Scientist: The target is an antibiotic biosynthesis monooxygenase from an Anaerolineae bacterium: MAYLFIRHTVKDYPAWKAAFDSFIEMRRASGEKWYQIFHPTDDPNSLFLLFRWDTLTNVRTFMSNPELKKVMGTAEFTEAPEVPFFLKKYAQGKLS

The starting design is a 67-residue minibinder: EDEEYVVWVFSPNDWIFVLDDSQVESPEQLKEVVKEFLEMAAKHTGGLSEEFQAEILKGFEKRLDEE

In silico complex, binder last:
């Protein structure tokens, strides 16, 4: 089982949500178990997304889908991240 | 065993963090990991006020308690 945490800024939440909902069958078939969407009351376009997926492998496969890129408007992730989030502190503090 | 987190960063406000079940041993540990992650993420992204972090954590904990 995998947990997926996404920070995502959208241009228009209602339009984004319609696109997100249109993927529900694809996401379920690909391994998604549930989702939650959060945003501040005063900024509905500033999203924090939580997902539970069946496997990490299925997450990677889904994230490679060109239909997702086209519909979600996240065009600029084809390159390696320039400033990766550094998370070793969390792993070292709790996973040993 | 301490560096197996997967993170894709596109910009300060667009990133993906993935946590596998093998990296935590209990729901309690998972809640702590998520709390600490949110605190650290707030240093690198805007719009993660303490109030918003608490709301996210509360929603996540509710889902975990339902499992």
């Amino acid at each position: 089982m995998a947990y997926l945490f996404i920070r995502h800024t959208v241009k228009d939440y209602p339009a984004w949500k319609a696109a997100f909902d249109s993927f529900i069958e694809m996401r379920r078939a690909s391994g998604e178990k549930w989702y939650q969407i959060f945003h501040p009351t005063d900024d509905p376009n500033s999203l924090f997304l939580l997902f539970r997926w069946d496997t990490l492998t299925n997450v990677r496969t889904f994230m490679s889908n060109p239909e997702l890129k086209k519909v979600m408007g996240t065009a600029e992730f084809t390159e390696a991240p320039e400033v990766p989030f550094f998370l070793k502190k969390y792993a070292q503090g709790k996973l040993s | 065993e301490d560096e197996e987190y997967v993170v894709w960063v596109f910009s300060p406000n667009d990133w993906i963090f993935v946590l596998d079940d093998s990296q935590v041993e209990s729901p309690e540990q998972l809640k702590e990991v998520v709390k600490e992650f949110l605190e650290m993420a707030a240093k690198h992204t805007g719009g993660l006020s303490e109030e918003f972090q608490a709301e996210i954590l509360k929603g996540f904990e509710k889902r975990l308690d339902e499992e």

Where does it sit?

Colleague: Its second strand pairs with the target strand carrying Y3, F5 and R7, while its helices cover target F5, W34, F38, F48 and L50. Every structure and binding outcome here is computed, not measured.

Scientist: Does the candidate with F17Y, V33D and E55M gain or lose predicted affinity?

Colleague: It loses a great deal, and no reliable binding mode emerges. Binder strand residue F17 lies against target F5 and L87, which may disfavor an added hydroxyl. The helix residues V33 and E55 make little contact, but their replacements could contribute too.

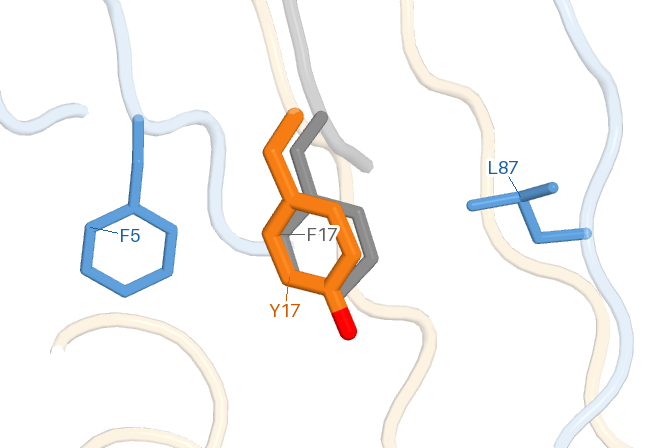
F17Y near target F5 and L87, with the old side chain gray, the new one orange and the target blue. Only one of the repeated predictions is pictured each time, with dashes for its possible hydrogen bonds; the text goes by what most predictions agree on, which may be fewer bonds.

Scientist: Is predicted binding lower or higher after L19F, F52I, L64Y and E67D?

Colleague: Lower. In the binder's second helix, F52 spans target F38, H39, P40 and F48, whereas isoleucine reaches only P40. Binder Y64 loosens contact with target Y3, and the shorter D67 keeps the salt bridge to target R52 but loses hydrogen bonds to Y3 and W34. These losses probably outweigh binder F19's added contact with Y3.

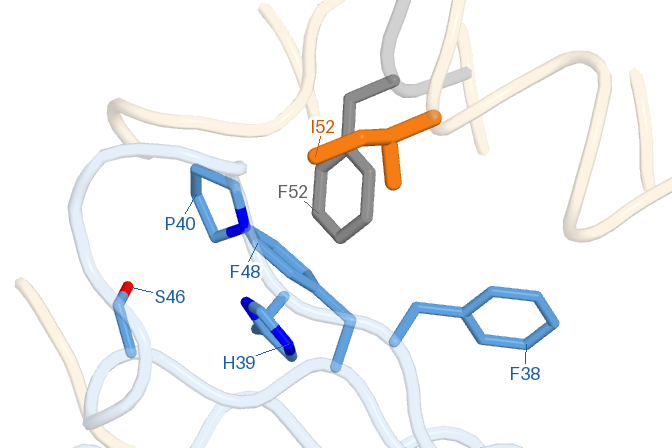
F52I beside target F38, H39, P40 and F48.

Scientist: True or false: D2T, E3V, D21E and V34L would cost predicted binding.

Colleague: False; it gains, and this becomes the working design. The longer binder loop residue E21 retains the salt bridge to target R52 and also reaches Y3. In the first helix, L34 extends beyond target F5 to L50, plausibly filling hydrophobic space. Binder V3 meets target K94, while T2 makes no lasting contact.

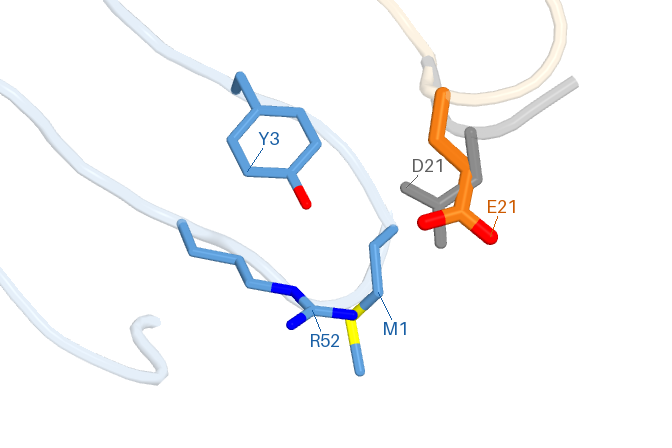
D21E with target M1, Y3 and R52.

Scientist: True or false: with F10L, D14I and L19F, modelled binding falls below the working design's.

Colleague: False; it is about equal, so nothing is kept. Binder L10 still touches target F77, and F19 preserves the backbone pairing with Y3. Binder I14 gives up hydrogen bonds to target H8 and T9, but a new backbone bond from binder N13 to T9 may compensate.

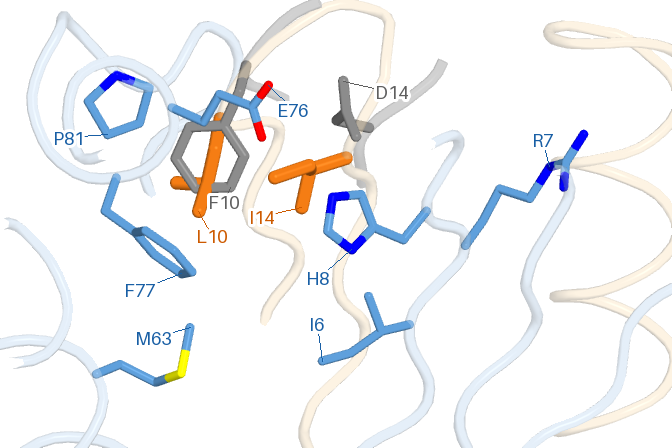
D14I and F10L near target H8, E76, F77 and P81.

Scientist: Tell me whether D14H, W15D and G47Y gain or lose predicted affinity.

Colleague: They lose heavily, and the binder shifts. Its W15 pairs backbones with target R7 and rests against that residue; aspartate does neither. Binder H14 trades hydrogen bonds to target H8 and T9 for contact with F77, and loop residue Y47 finds no partner. This end of the strand pairing seems to come undone.

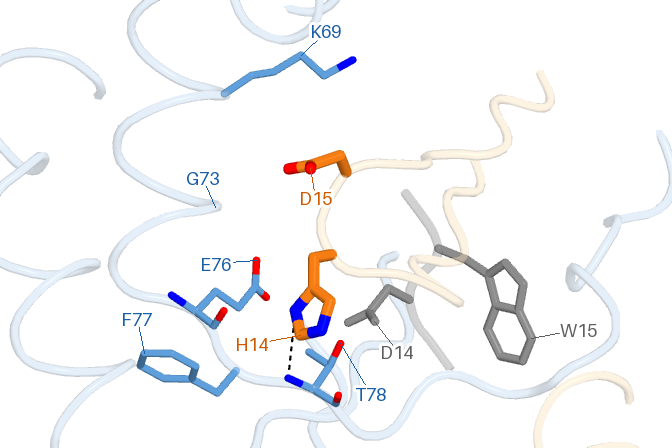
D14H and W15D near target E76 and F77, with the old binder laid onto the new pose.

Scientist: Is expected binding lower or higher after F17Y, V24A, E36A and T45V?

Colleague: Lower. Binder Y17 keeps its contacts with target F5, and V45 settles against R7. However, A36 cannot form the salt bridge to target K89, and binder E21 loses its bridge to R52, which may explain the decline. Position 24 contributes little contact either way.

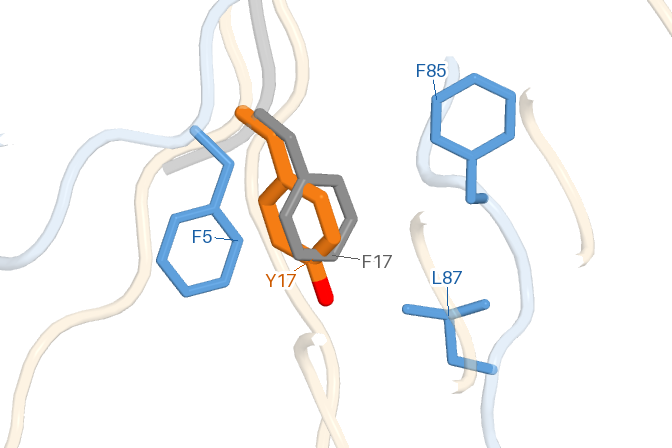
F17Y among target F5, F85 and L87.

Scientist: True or false: Y5I, N13S and F60V would cost predicted binding.

Colleague: True, a lot. In the second helix, binder F60 nestles among target Y3, F5, W34 and L50. Valine reaches only L50, probably leaving that aromatic cluster underfilled. Binder I5 also loses target F86, while S13 remains as peripheral as asparagine.

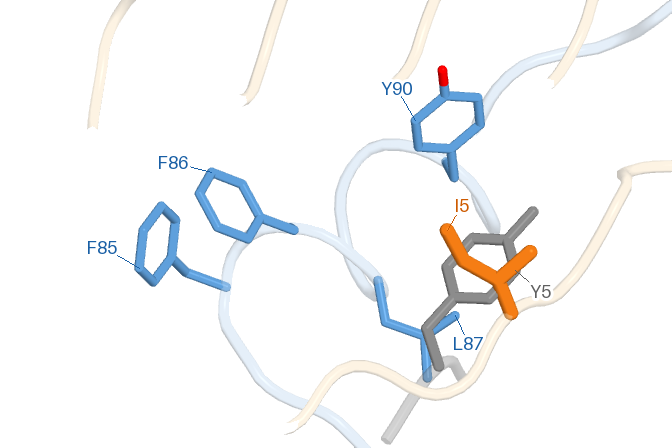
Y5I beside target F86, L87 and Y90.

Scientist: True or false: with Y5L, I16W and F60Q, the binder is predicted to bind less well.

Colleague: True, far less well, with no dependable placement. Polar glutamine seems ill suited to binder F60's hydrophobic site, and tryptophan may crowd position 16's space beside target I6 and F77. Binder Y5 again loses its ring, so the blame cannot be separated.

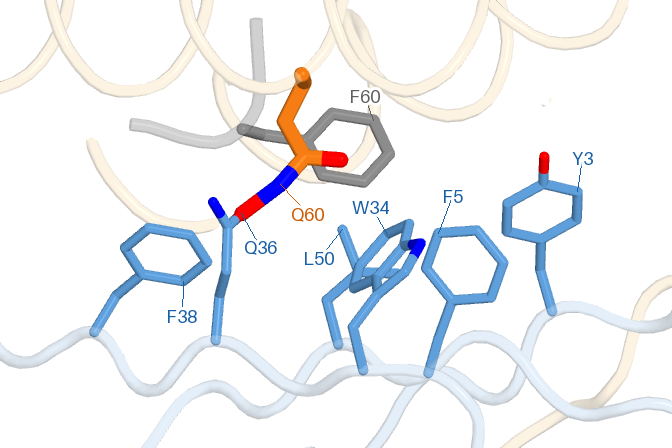
F60Q with target Y3, F5, W34 and L50.

Scientist: Does the L19D, V24P and R63E candidate gain or lose computed affinity?

Colleague: It loses sharply, and its position becomes uncertain. Binder D19 would put a charge beside target Y3 and F5. E63 shortens and reverses the charge of a helix side chain lying along target W34 and Q36, and P24 constrains a binder loop. Any could matter.

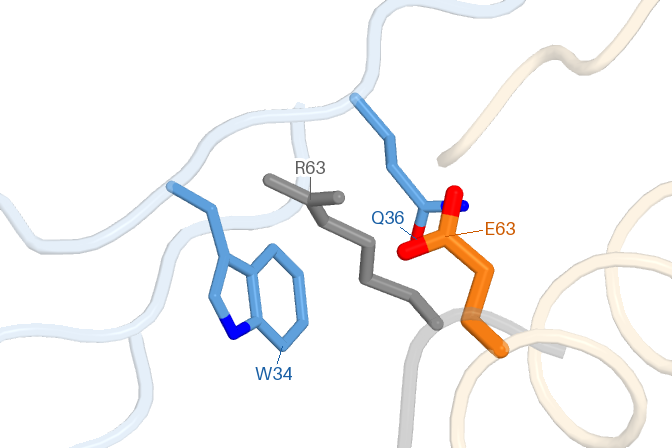
R63E near target W34 and Q36, with the variant laid onto the earlier design's pose.

Scientist: Is predicted binding lower or higher after N13D, V18L and E67Q?

Colleague: Much lower, without a trustworthy pose. Binder V18 fits against target L4, L56 and V59, where leucine may be too long. D13 adds charge just before the binder's pairing strand, and Q67 removes the charge that attracts target R52. The cause is unresolved.

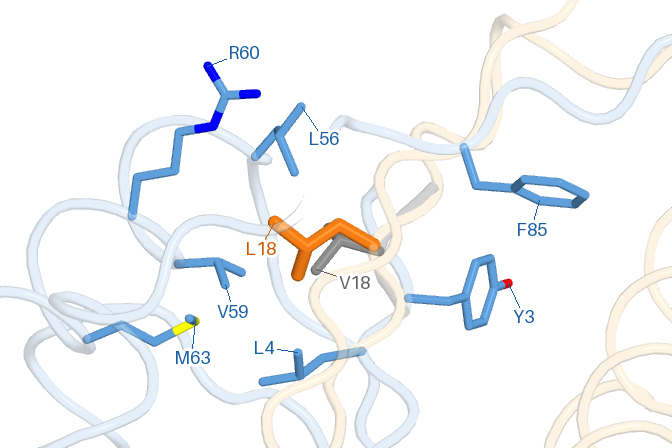
V18L among target L4, L56 and V59.

Scientist: True or false: W8Y, D14T and E67Q would cost predicted binding.

Colleague: False; it improves, and all three enter the working design. Binder Q67 exchanges its salt bridge for hydrogen bonding across target Y3, W34 and R52, so glutamine alone is unlikely to explain the previous loss. Binder T14 keeps the hydrogen bond to target H8, and N13 pairs with T9, although Y8 loses tryptophan's contact with target E79.

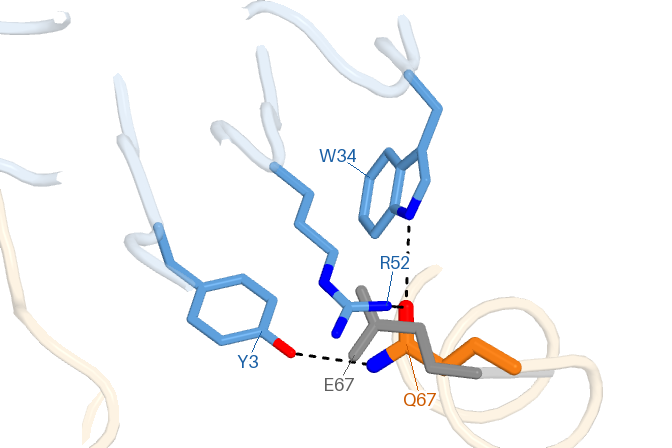
E67Q with target Y3, W34 and R52.

Scientist: True or false: with L34F, F37W, F52M and L64M, modelled binding falls short of the working design's.

Colleague: True, by a wide margin. Binder F34 loses target F48, and M64 only grazes Y3, while M52 keeps the old partners. The larger W37 reaches target I6 and R7, but binder G46 and L48 lose their hold on R7. Extra bulk in the first helix may disturb the fit.

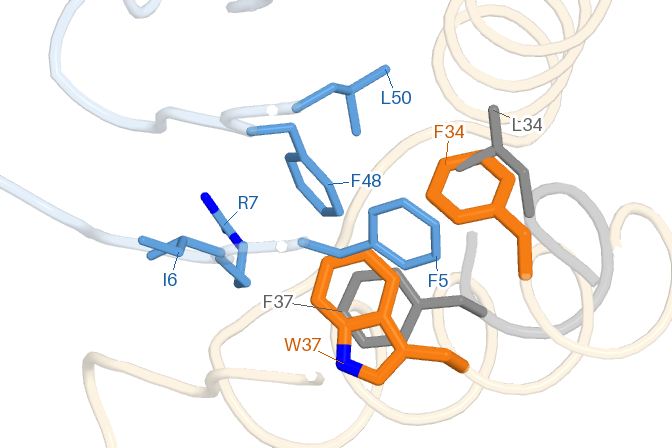
F37W and L34F near target F5, I6, R7, F48 and L50.

Scientist: Do E4L, E21D and L34R gain or lose predicted affinity?

Colleague: They lose greatly, and the binder moves. Its R34 abandons target F5, F48 and L50 to hydrogen-bond with Y3, presumably because charge suits that hydrophobic patch poorly. Binder L4 forfeits a salt bridge to target K89, and D21 keeps only its backbone bond to M1 while still touching Y3.

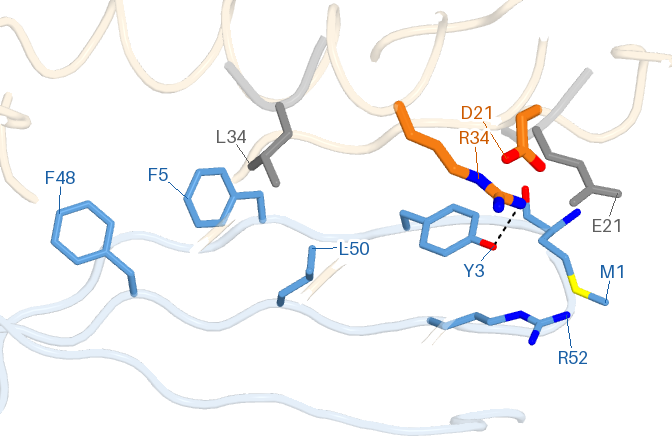
E21D and L34R with target M1, Y3, F5, F48 and L50.

Scientist: Is expected binding lower or higher after F10L, I16A and F17V?

Colleague: Neither, essentially, and the working design stands. Binder A16 largely withdraws from target I6 and M63, but V17 preserves backbone pairing with F5, and L10 still meets M63 and F77. The pairing may matter more here than side-chain bulk.

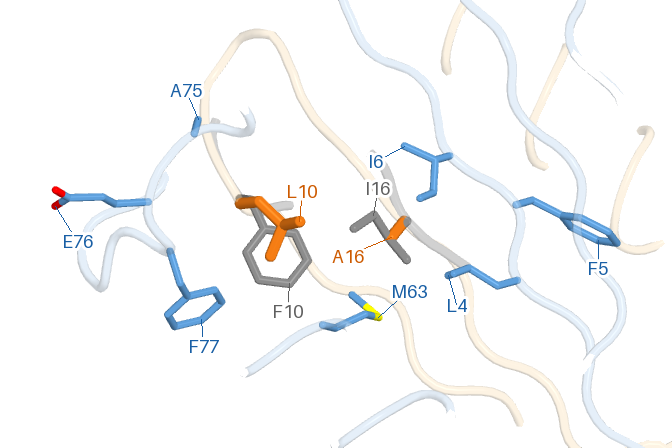
F10L and I16A near target I6, M63 and F77.

Scientist: True or false: V6E, I16V and F17L would cost predicted binding.

Colleague: False; it gains, and all three are carried forward. In the binder's first strand, E6 swaps contact with target F86 for a salt bridge to R60, a plausible source of the gain. The smaller V16 and L17 still meet target I6 and F5 respectively, and binder Y8 now reaches M63.

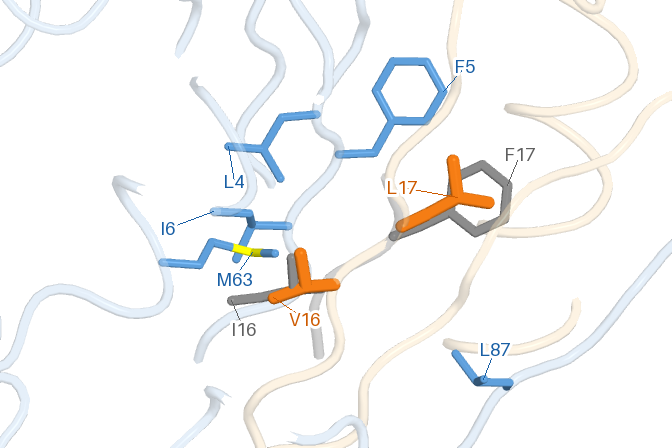
I16V and F17L beside target F5, I6, M63 and L87.

Scientist: True or false: with E1S, V9Q, T14V and F52L, predicted binding is weaker.

Colleague: False; it is about the same despite a shifted pose, so these replacements are dropped. Binder V14 trades its hydrogen bond to target H8 for contacts with I6 and T74. Binder Q9 meets target F85, L52 moves to F48, and S1 stays marginal. The new contacts may offset losing the bridge from binder E6 to target R60.

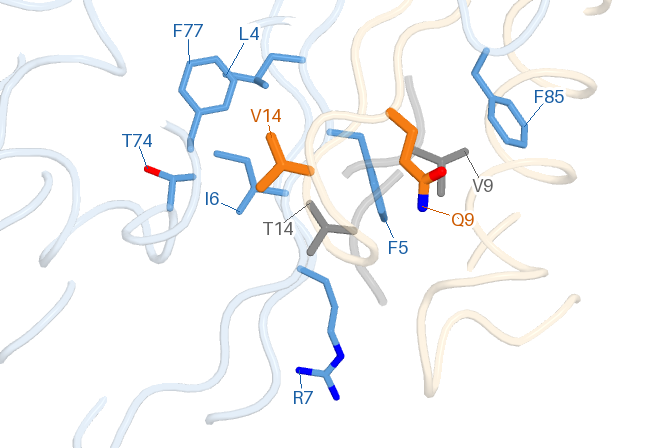
T14V and V9Q near target I6, T74, F77 and F85.

Scientist: Which design is best overall?

Colleague: The working design completed by V6E, I16V and F17L, predicted to bind far better than the start: ETVEYEVYVFSPNTWVLVLDESQVESPEQLKEVLKEFLEMAAKHTGGLSEEFQAEILKGFEKRLDEQ

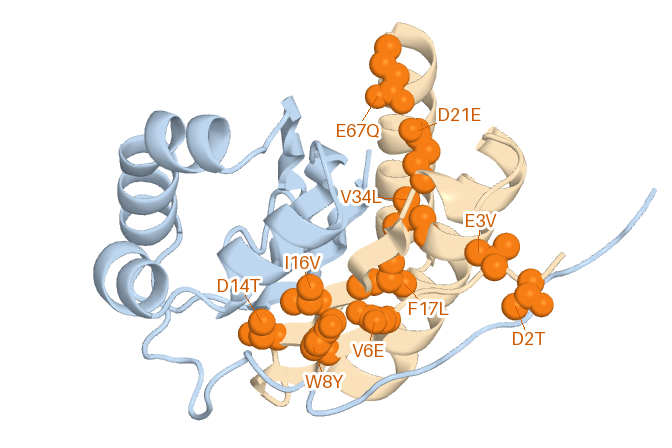
The final complex, with the target pale blue, the binder pale orange and side chains differing from the start as orange spheres.

Scientist: What does this target want from a binder?

Colleague: Replacements come in groups, so individual roles are inferred. The predictions favor backbone pairing from binder N13 through E21 along target M1 to T9, with W15 and V18 retained, modest hydrophobic side chains at 16 and 17, and a hydrophobic one at 19. On the helices, they favor L34 and F37 over target F5 and F48, and F60 against Y3, F5, W34 and L50. Around that core, they favor glutamates at binder 4, 6 and 21, facing target K89, R60 and R52, with Q67 hydrogen-bonding to Y3, W34 and R52. They argue against charge at binder 15, 19 or 34, extra bulk at 16, 17, 18, 34 or 37, and removing the aromatic rings at 5 and 60 together.